The target was the galactose-specific lectin nattectin from Musca, possibly a single domain of it.

Target sequence: MTFTWKVSILFVALVVFGGAGDETSASVVISPRSLGLTVVLGEKQYYVGVSQKVNWFQANYICAARGMSLTAIESEAENENISNYLFANHIDNAGFWISGSDLAAHRQYTWLSSGANFNYTQWTKGQPPTNANNRNHCVSTNNKFEWTSSSCTSEQFFICSRATEPACGAKGSCRYTYNQF

The starting design was a 64-residue minibinder with three helices: MKIDLDMIPKKDRKKFKEALKKFIEAYKAGKFDDMDDIMDEYQDKLSFKEMLALLQIFVRYLKQ

Folding the sequences together gives this model.
Amino acid sequence: MTFTWKVSILFVALVVFGGAGDETSASVVISPRSLGLTVVLGEKQYYVGVSQKVNWFQANYICAARGMSLTAIESEAENENISNYLFANHIDNAGFWISGSDLAAHRQYTWLSSGANFNYTQWTKGQPPTNANNRNHCVSTNNKFEWTSSSCTSEQFFICSRATEPACGAKGSCRYTYNQF
Amino acid sequence: MKIDLDMIPKKDRKKFKEALKKFIEAYKAGKFDDMDDIMDEYQDKLSFKEMLALLQIFVRYLKQ
């Protein structure tokens, strides 16, 4: 008799939409504790959000709520370090929001996190767009960890960062390293 | 990095607040395509630095 199992499937579906309790896979229905990968690479701590895809505006909020920013990538070494980390964790076959955009002035790319103009770049071939009808204003990465300008409303994973802080010194204010979460 | 309204020239503060209000309201309403349109609408009315500050102040507002 398979009837009882089918009833259990329907009950789980109702719990998924209703948020009834913790006895089921309720974390699938309710927004689970958002988990990502945290790593220190060079002088920055990074948070790689891989639990949900969001648009660029939402990604900025999520990073800010963690006391971080969408990351700027300001050197080839930084780009390679992040790329290698994603590859080592088998999450490199995905797109990630970074803080770059030309929303403030078309074709003038800046890092929202620092306000700095782009200097180092890693655009994929044919990027960024220059045509007058372009609607792609927010910078994301591709599966080669090259940059593309994408629609700011597209949903992607994201990378936050903040500068690492020195360990507590004898004189003062203690700010612990990346292990504080 | 702190961004406050004191960096906004007095002559532009009314337009800046108008743009920021529209931007926040569009975000809260889930009208994300309107947020791009708001940036386009104000590019001729506000300086580059003011437009960048708008985005930065928006992020700080949402954190609250």
């Amino acid at each position: 008799m398979t009837f009882t199992w089918k009833v259990s499937i329907l009950f789980v579906a109702l719990v998924v939409f209703g948020g009834a309790g913790d006895e089921t896979s309720a974390s699938v229905v309710i927004s689970p504790r958002s988990l990502g990968l945290t790593v220190v690479l060079g002088e920055k701590q990074y948070y790689v959000g891989v639990s949900q895809k969001v648009n660029w505006f939402q990604a900025n909020y999520i990073c800010a709520a963690r006391g971080m920013s969408l990351t700027a990538i300001e050197s080839e070494a930084e780009n390679e370090n992040i790329s290698n980390y994603l590859f080592a964790n088998h999450i490199d076959n995905a797109g990630f929001w970074i803080s770059g955009s030309d929303l403030a002035a078309h074709r003038q790319y800046t890092w929202l996190s620092s306000g700095a103009n782009f200097n180092y770049t890693q655009w994929t071939k044919g990027q960024p767009p220059t045509n007058a009808n372009n609607r792609n204003h927010c910078v994301s990465t591709n599966n080669k960890f090259e940059w593309t300008s994408s629609s700011c409303t597209s949903e992607q994973f994201f990378i936050c960062s903040r500068a690492t802080e020195p360990a507590c010194g004898a004189k003062g204010s203690c700010r612990y390293t990346y292990n504080q979460f | 990095m702190k961004i406050d309204l004191d960096m906004i020239p007095k002559k532009d503060r009314k337009k800046f607040k108008e743009a920021l209000k529209k931007f926040i309201e569009a975000y809260k309403a889930g009208k994300f395509d309107d947020m791009d349109d708001i940036m386009d609408e104000y590019q001729d009315k506000l300086s580059f630095k003011e437009m960048l500050a708008l985005l930065q102040i928006f992020v700080r507002y949402l954190k609250q």

The target's site combined a helical face, including Phe57, Gln58, Tyr61 and Ala64, with loops carrying Leu103 to His106, Gln108 to Asn117, Arg135 and Thr153. Every structure and outcome here came from prediction, and none was measured in a laboratory. Each step changed the binder and was compared with the working design, the best one so far.

Step 1 changed leucine 52 to tryptophan and leucine 55 to valine, and was computed to be strongly unfavorable. These third-helix leucines had rested on target Gly115 and Leu112, respectively. No reliable pose remained, so neither the added bulk nor the shortened side chain could be singled out.

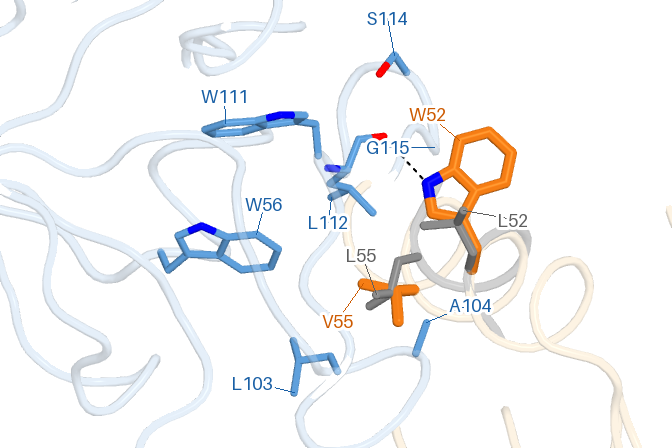
Leucine 52 to tryptophan and leucine 55 to valine near target Leu112 and Gly115, with old side chains gray, new ones orange and target residues blue. In every panel, a dashed line is a polar contact in that particular model; the description keeps to bonds found in a majority of the models.

Step 2, methionine 1 to serine, tyrosine 27 to leucine and leucine 55 to tyrosine, was also computed to be very unfavorable. Binder Met1 had no lasting contact, but Tyr27, in the first helix, had lain against target Phe57 and Gln58. Losing that ring may have hurt, though the variant could not be placed with confidence.

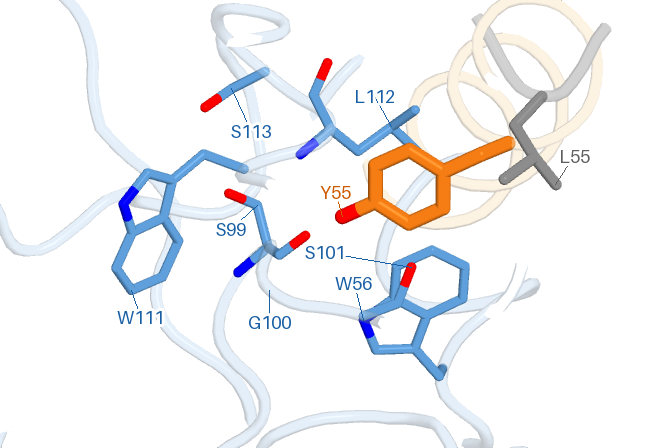
Leucine 55 to tyrosine, overlaid on the earlier pose, near target Trp56 and Leu112.

Step 3 combined lysine 15 to alanine, methionine 39 to isoleucine and leucine 52 to valine, with a sharply unfavorable computed result. Position 15 stayed off the interface, Ile39 kept the contact with target Leu103, and Val52 only grazed the loop around target Gly115. Binder Phe32 lost target Asn55 and Gln58, but other contacts formed, leaving the large drop poorly explained.

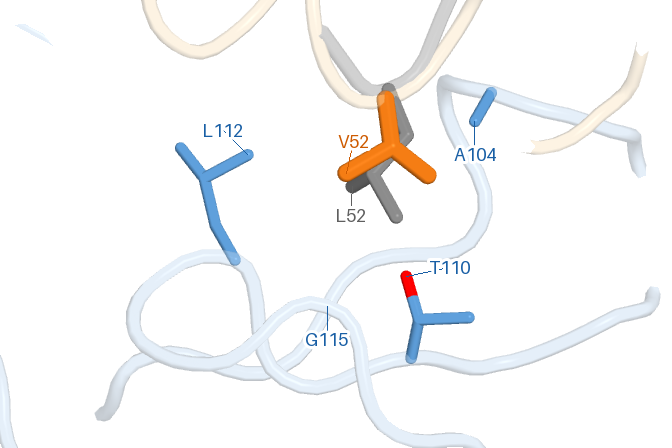
Leucine 52 to valine beside target Ala104, Thr110, Leu112 and Gly115.

In step 4, phenylalanine 23 to leucine, leucine 52 to valine and glutamine 56 to histidine were computed to be highly unfavorable. Binder Phe23 had met target Phe57, and Gln56 had hydrogen-bonded to the backbone of target Leu112. Either loss might explain why no dependable pose emerged.

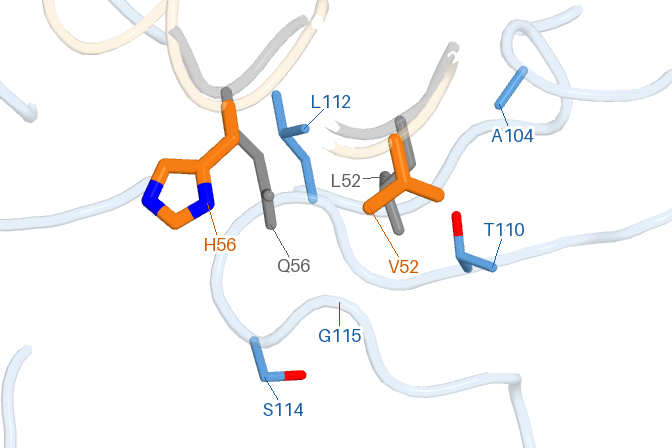
Glutamine 56 to histidine and leucine 52 to valine, overlaid on the earlier pose, near target Leu112 and Gly115.

Step 5 changed tyrosine 27 to phenylalanine and glutamine 43 to arginine, and was computed to be favorable. Without the hydroxyl, Phe27 kept target Phe57 and reached Tyr61. In the second helix, Arg43 preserved the hydrogen bond to target Leu103's backbone, lay along Ala104 to His106, and added a bond to His106. Binder Asp40 and Gln56 lost their hydrogen bonds. Broader packing plausibly helped, though neither change was tested alone. Both entered the working design.

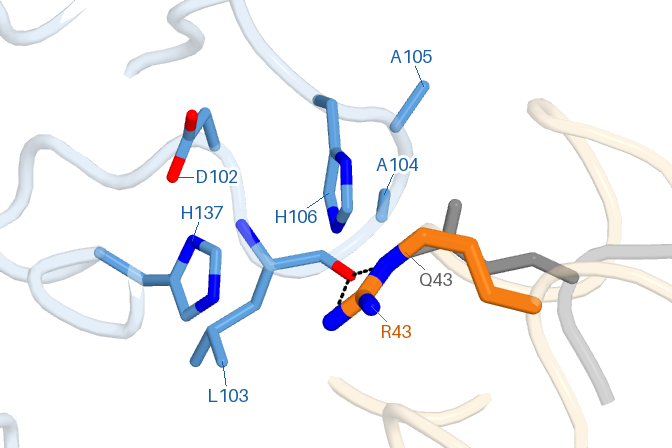
Glutamine 43 to arginine beside target Leu103, Ala104, Ala105 and His106.

Step 6 brought leucine 52 to glutamate, leucine 55 to phenylalanine and lysine 63 to glutamine, which were computed to be markedly unfavorable. The old residues had covered target Gly115, Leu103, Leu112 and Ala64. The new pose was uncertain, but a carboxylate at 52 may have suited this largely nonpolar surface poorly.

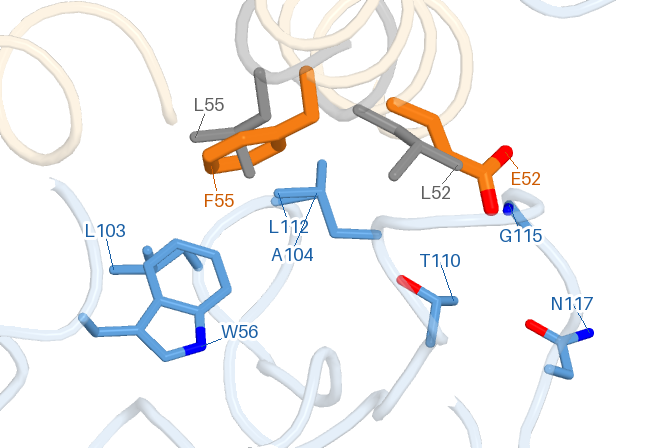
Leucine 55 to phenylalanine and leucine 52 to glutamate near target Trp56, Leu112 and Gly115.

For step 7, arginine 43 to isoleucine, leucine 52 to serine and phenylalanine 58 to leucine, the computed outcome was strongly unfavorable. No trustworthy pose was found. Isoleucine could not supply arginine's side-chain hydrogen bonds, and serine offered little to cover target Gly115. Binder Phe58 had made no consistent target contact.

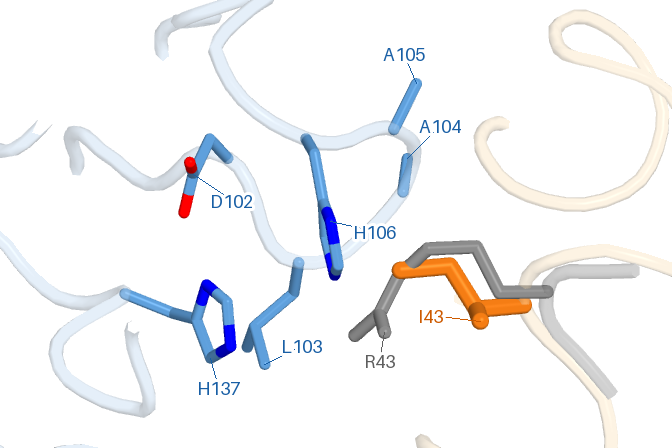
Arginine 43 to isoleucine, overlaid on the earlier pose, near target Leu103 and His106.

Step 8 paired methionine 39 to lysine with phenylalanine 48 to leucine and was computed to be very unfavorable. Binder Met39 had touched target Leu103, while Phe48 had covered Ala104, Ala105 and Thr110. A charge facing that leucine was a possible cause, although no credible pose was available to check.

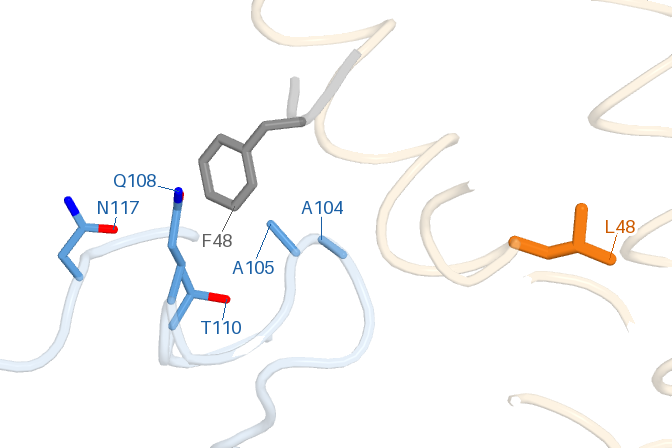
Phenylalanine 48 to leucine, overlaid on the earlier pose, near target Ala104, Ala105 and Thr110.

In step 9, phenylalanine 48 to lysine, leucine 62 to isoleucine and lysine 63 to alanine were computed to be favorable. Lys48, in the third helix, gave up target Ala104 and Thr110 but kept Ala105 and hydrogen-bonded to Gln108 and Asn117, whose amides can accept bonds from an amine. Ile62 kept target Tyr61 while losing Asn60, and Ala63 still met Ala64. Binder Gln56 regained its bond to target Leu112, while Asp36 lost a salt bridge to target Arg135. The new bonds may have contributed, and all three changes were carried forward.

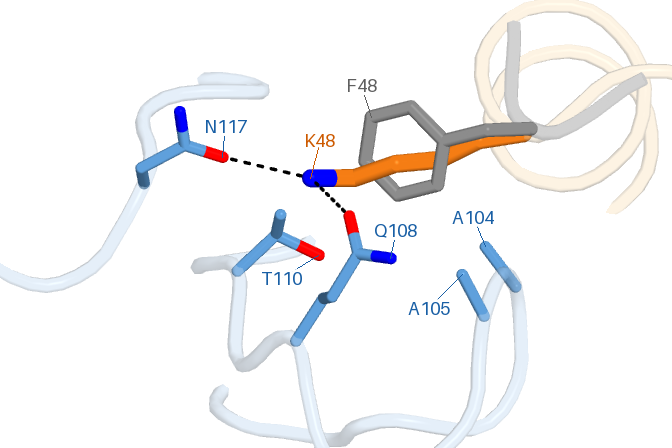
Phenylalanine 48 to lysine beside target Ala105, Gln108 and Asn117.

Step 10 changed phenylalanine 27 to isoleucine, aspartate 33 to isoleucine and methionine 51 to glutamine, and was computed to be heavily unfavorable. Binder Phe27 had spanned target Phe57, Gln58 and Tyr61, Met51 had touched Ala104, and Asp33 had only brushed Thr153. As in step 2, removing the ring at 27 coincided with an unresolved pose.

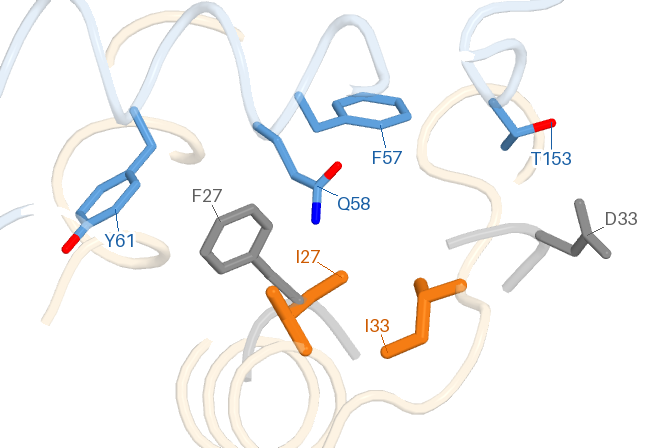
Phenylalanine 27 and aspartate 33 to isoleucine, overlaid on the earlier pose, near target Phe57, Tyr61 and Thr153.

Step 11, lysine 48 to glutamate, leucine 55 to phenylalanine and isoleucine 62 to methionine, was computed to be unfavorable. Glu48 touched target Ala104 and Ala105 but bonded to neither Gln108 nor Asn117. Phe55 added target Trp56 and Phe57, and Met62 kept Tyr61. The acid at 48 was a plausible liability, though it was not isolated.

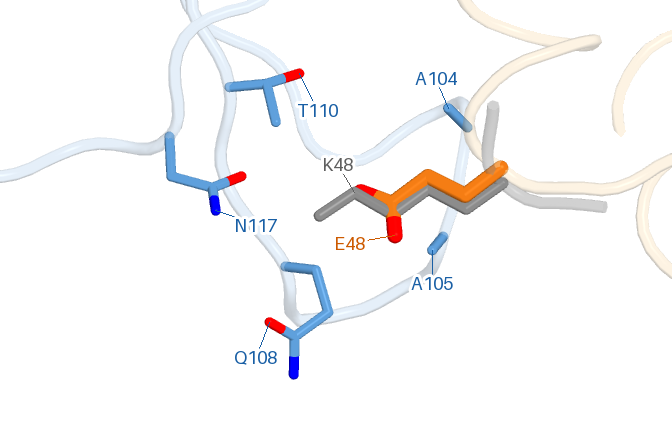
Lysine 48 to glutamate near target Ala105, Gln108 and Asn117.

In step 12, arginine 43 to glutamine and leucine 52 to valine were computed to be about neutral, so the working design stood. Gln43 retained arginine's contacts and added a bond to target His106's backbone, suggesting that the charge was dispensable. Val52 again only skimmed its loop, so it probably did not account for steps 3 and 4 by itself.

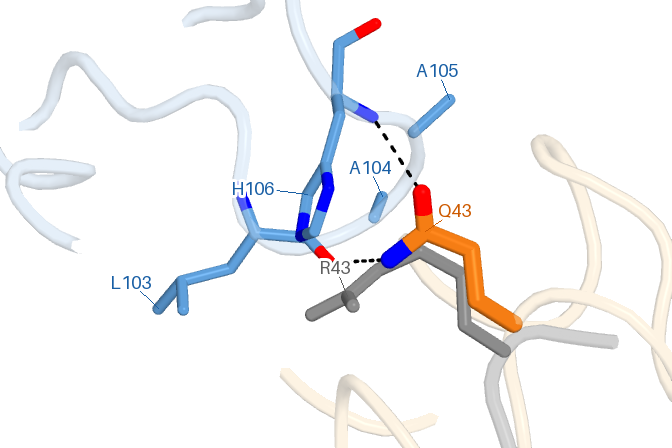
Arginine 43 to glutamine beside target Leu103, Ala104, Ala105 and His106.

Step 13 made aspartate 36 to glutamate and arginine 43 to tyrosine, with little computed effect, and was not kept. The longer Glu36 reached target Phe57 and Cys152, while Tyr43 only leaned on His106. The added packing may have offset the lost hydrogen bonds, or those bonds mattered little.

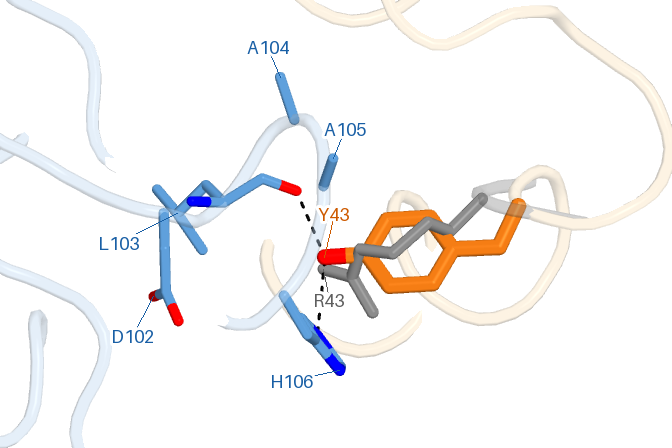
Arginine 43 to tyrosine near target Leu103 and His106.

Aspartate 36 to arginine, aspartate 37 to tyrosine and lysine 48 to asparagine, in step 14, were computed to be roughly neutral and were set aside. Arg36 put a positive charge near target Arg135, and the salt bridges to it from binder Asp37 and Asp40 vanished. Asn48 touched only target Ala105. The contacts did not explain this tolerance, but neither the bridges nor lysine's bonds appeared essential.

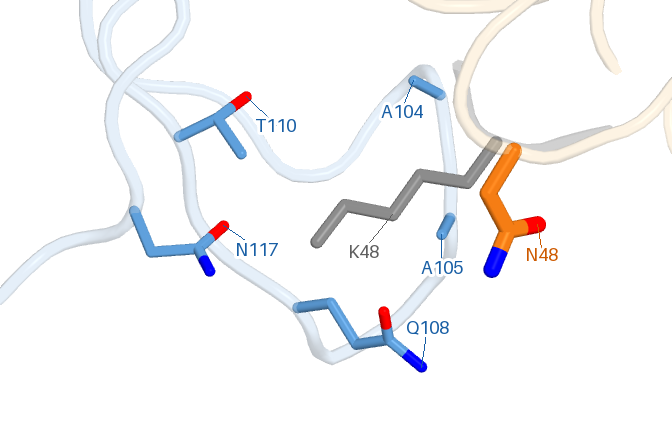
Lysine 48 to asparagine near target Ala105, Gln108 and Asn117.

Step 15, aspartate 33 to serine and leucine 55 to glutamine, was computed to make little difference and was not adopted. Position 33 remained marginal at target Thr153. Gln55 kept target Leu112 but lost Leu103, and both bridges to Arg135 disappeared again. Position 55 apparently tolerated a polar side chain of similar size.

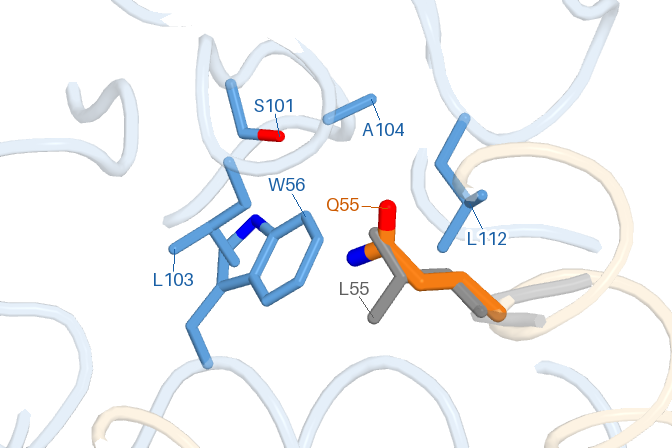
Leucine 55 to glutamine near target Leu103 and Leu112.

Step 16 changed phenylalanine 27 to histidine, aspartate 40 to tyrosine and leucine 52 to tyrosine, and was computed to be strongly unfavorable. The binder shifted, and the smaller, polar His27 lost steady contact with the target. Tyr40 replaced a salt bridge to target Arg135 with packing. Tyr52 reached target Phe181 and bonded to the backbones of Leu112 and Gly115, but its bulk may have helped displace the binder.

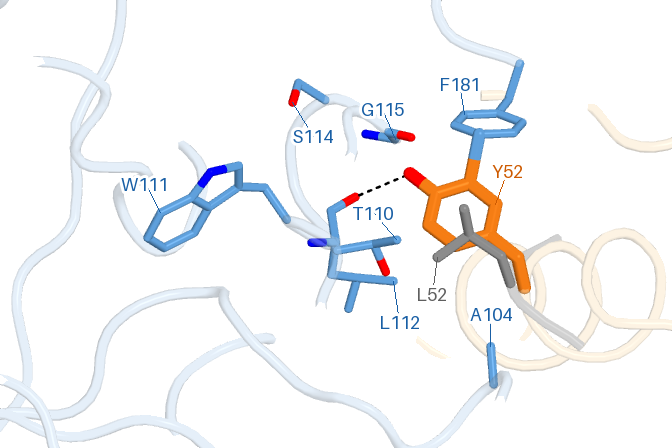
Leucine 52 to tyrosine near target Leu112, Gly115 and Phe181.

In step 17, phenylalanine 27 to tryptophan, aspartate 40 to threonine and leucine 55 to phenylalanine were computed to be about neutral and were not retained. Trp27 preserved the contacts with target Phe57, Gln58 and Tyr61, consistent with a preference for a large ring. Thr40 lost the bridge to target Arg135, while binder Asp36 gained one. Phe55 traded target Leu103 for Trp56, Phe57 and Asn60, so phenylalanine there was not always harmful.

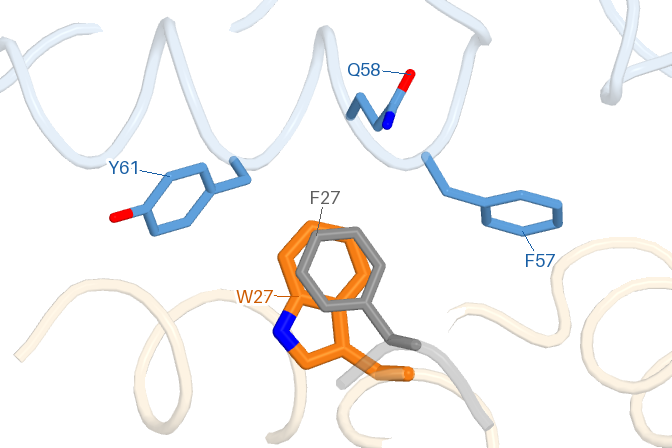
Phenylalanine 27 to tryptophan beside target Phe57, Gln58 and Tyr61.

The best design overall came from step 9 and carried Phe27, Arg43, Lys48, Ile62 and Ala63. It was computed to be far more favorable than the start, with a confidently predicted interface.

Its sequence was: MKIDLDMIPKKDRKKFKEALKKFIEAFKAGKFDDMDDIMDEYRDKLSKKEMLALLQIFVRYIAQ

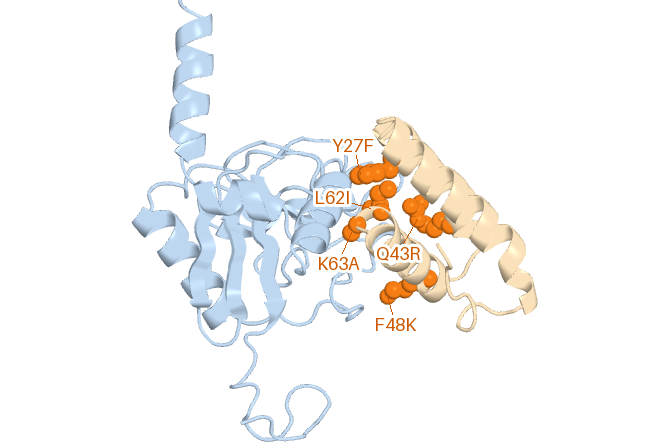
The final complex, with the target pale blue, the binder pale orange and side chains that differ from the start as orange spheres.

Although changes always came in groups, the predictions favored nonpolar cover of the target's helical face: phenylalanine or tryptophan at binder position 27, supported by Phe23, Phe32 and Met35, with Ile62 and Ala63 further along. Against the target's loops, they favored binder Met39, Met51, Leu52 and Leu55 for packing, and Gln56 for a backbone hydrogen bond. The best design used a long hydrogen-bond donor at 43 and lysine at 48, though glutamine or tyrosine at 43 and asparagine at 48 were tolerated. Salt bridges to target Arg135 seemed optional. The predictions argued against aliphatic residues or histidine at 27, bulky rings, glutamate or serine at 52, lysine at 39, and glutamate at 48.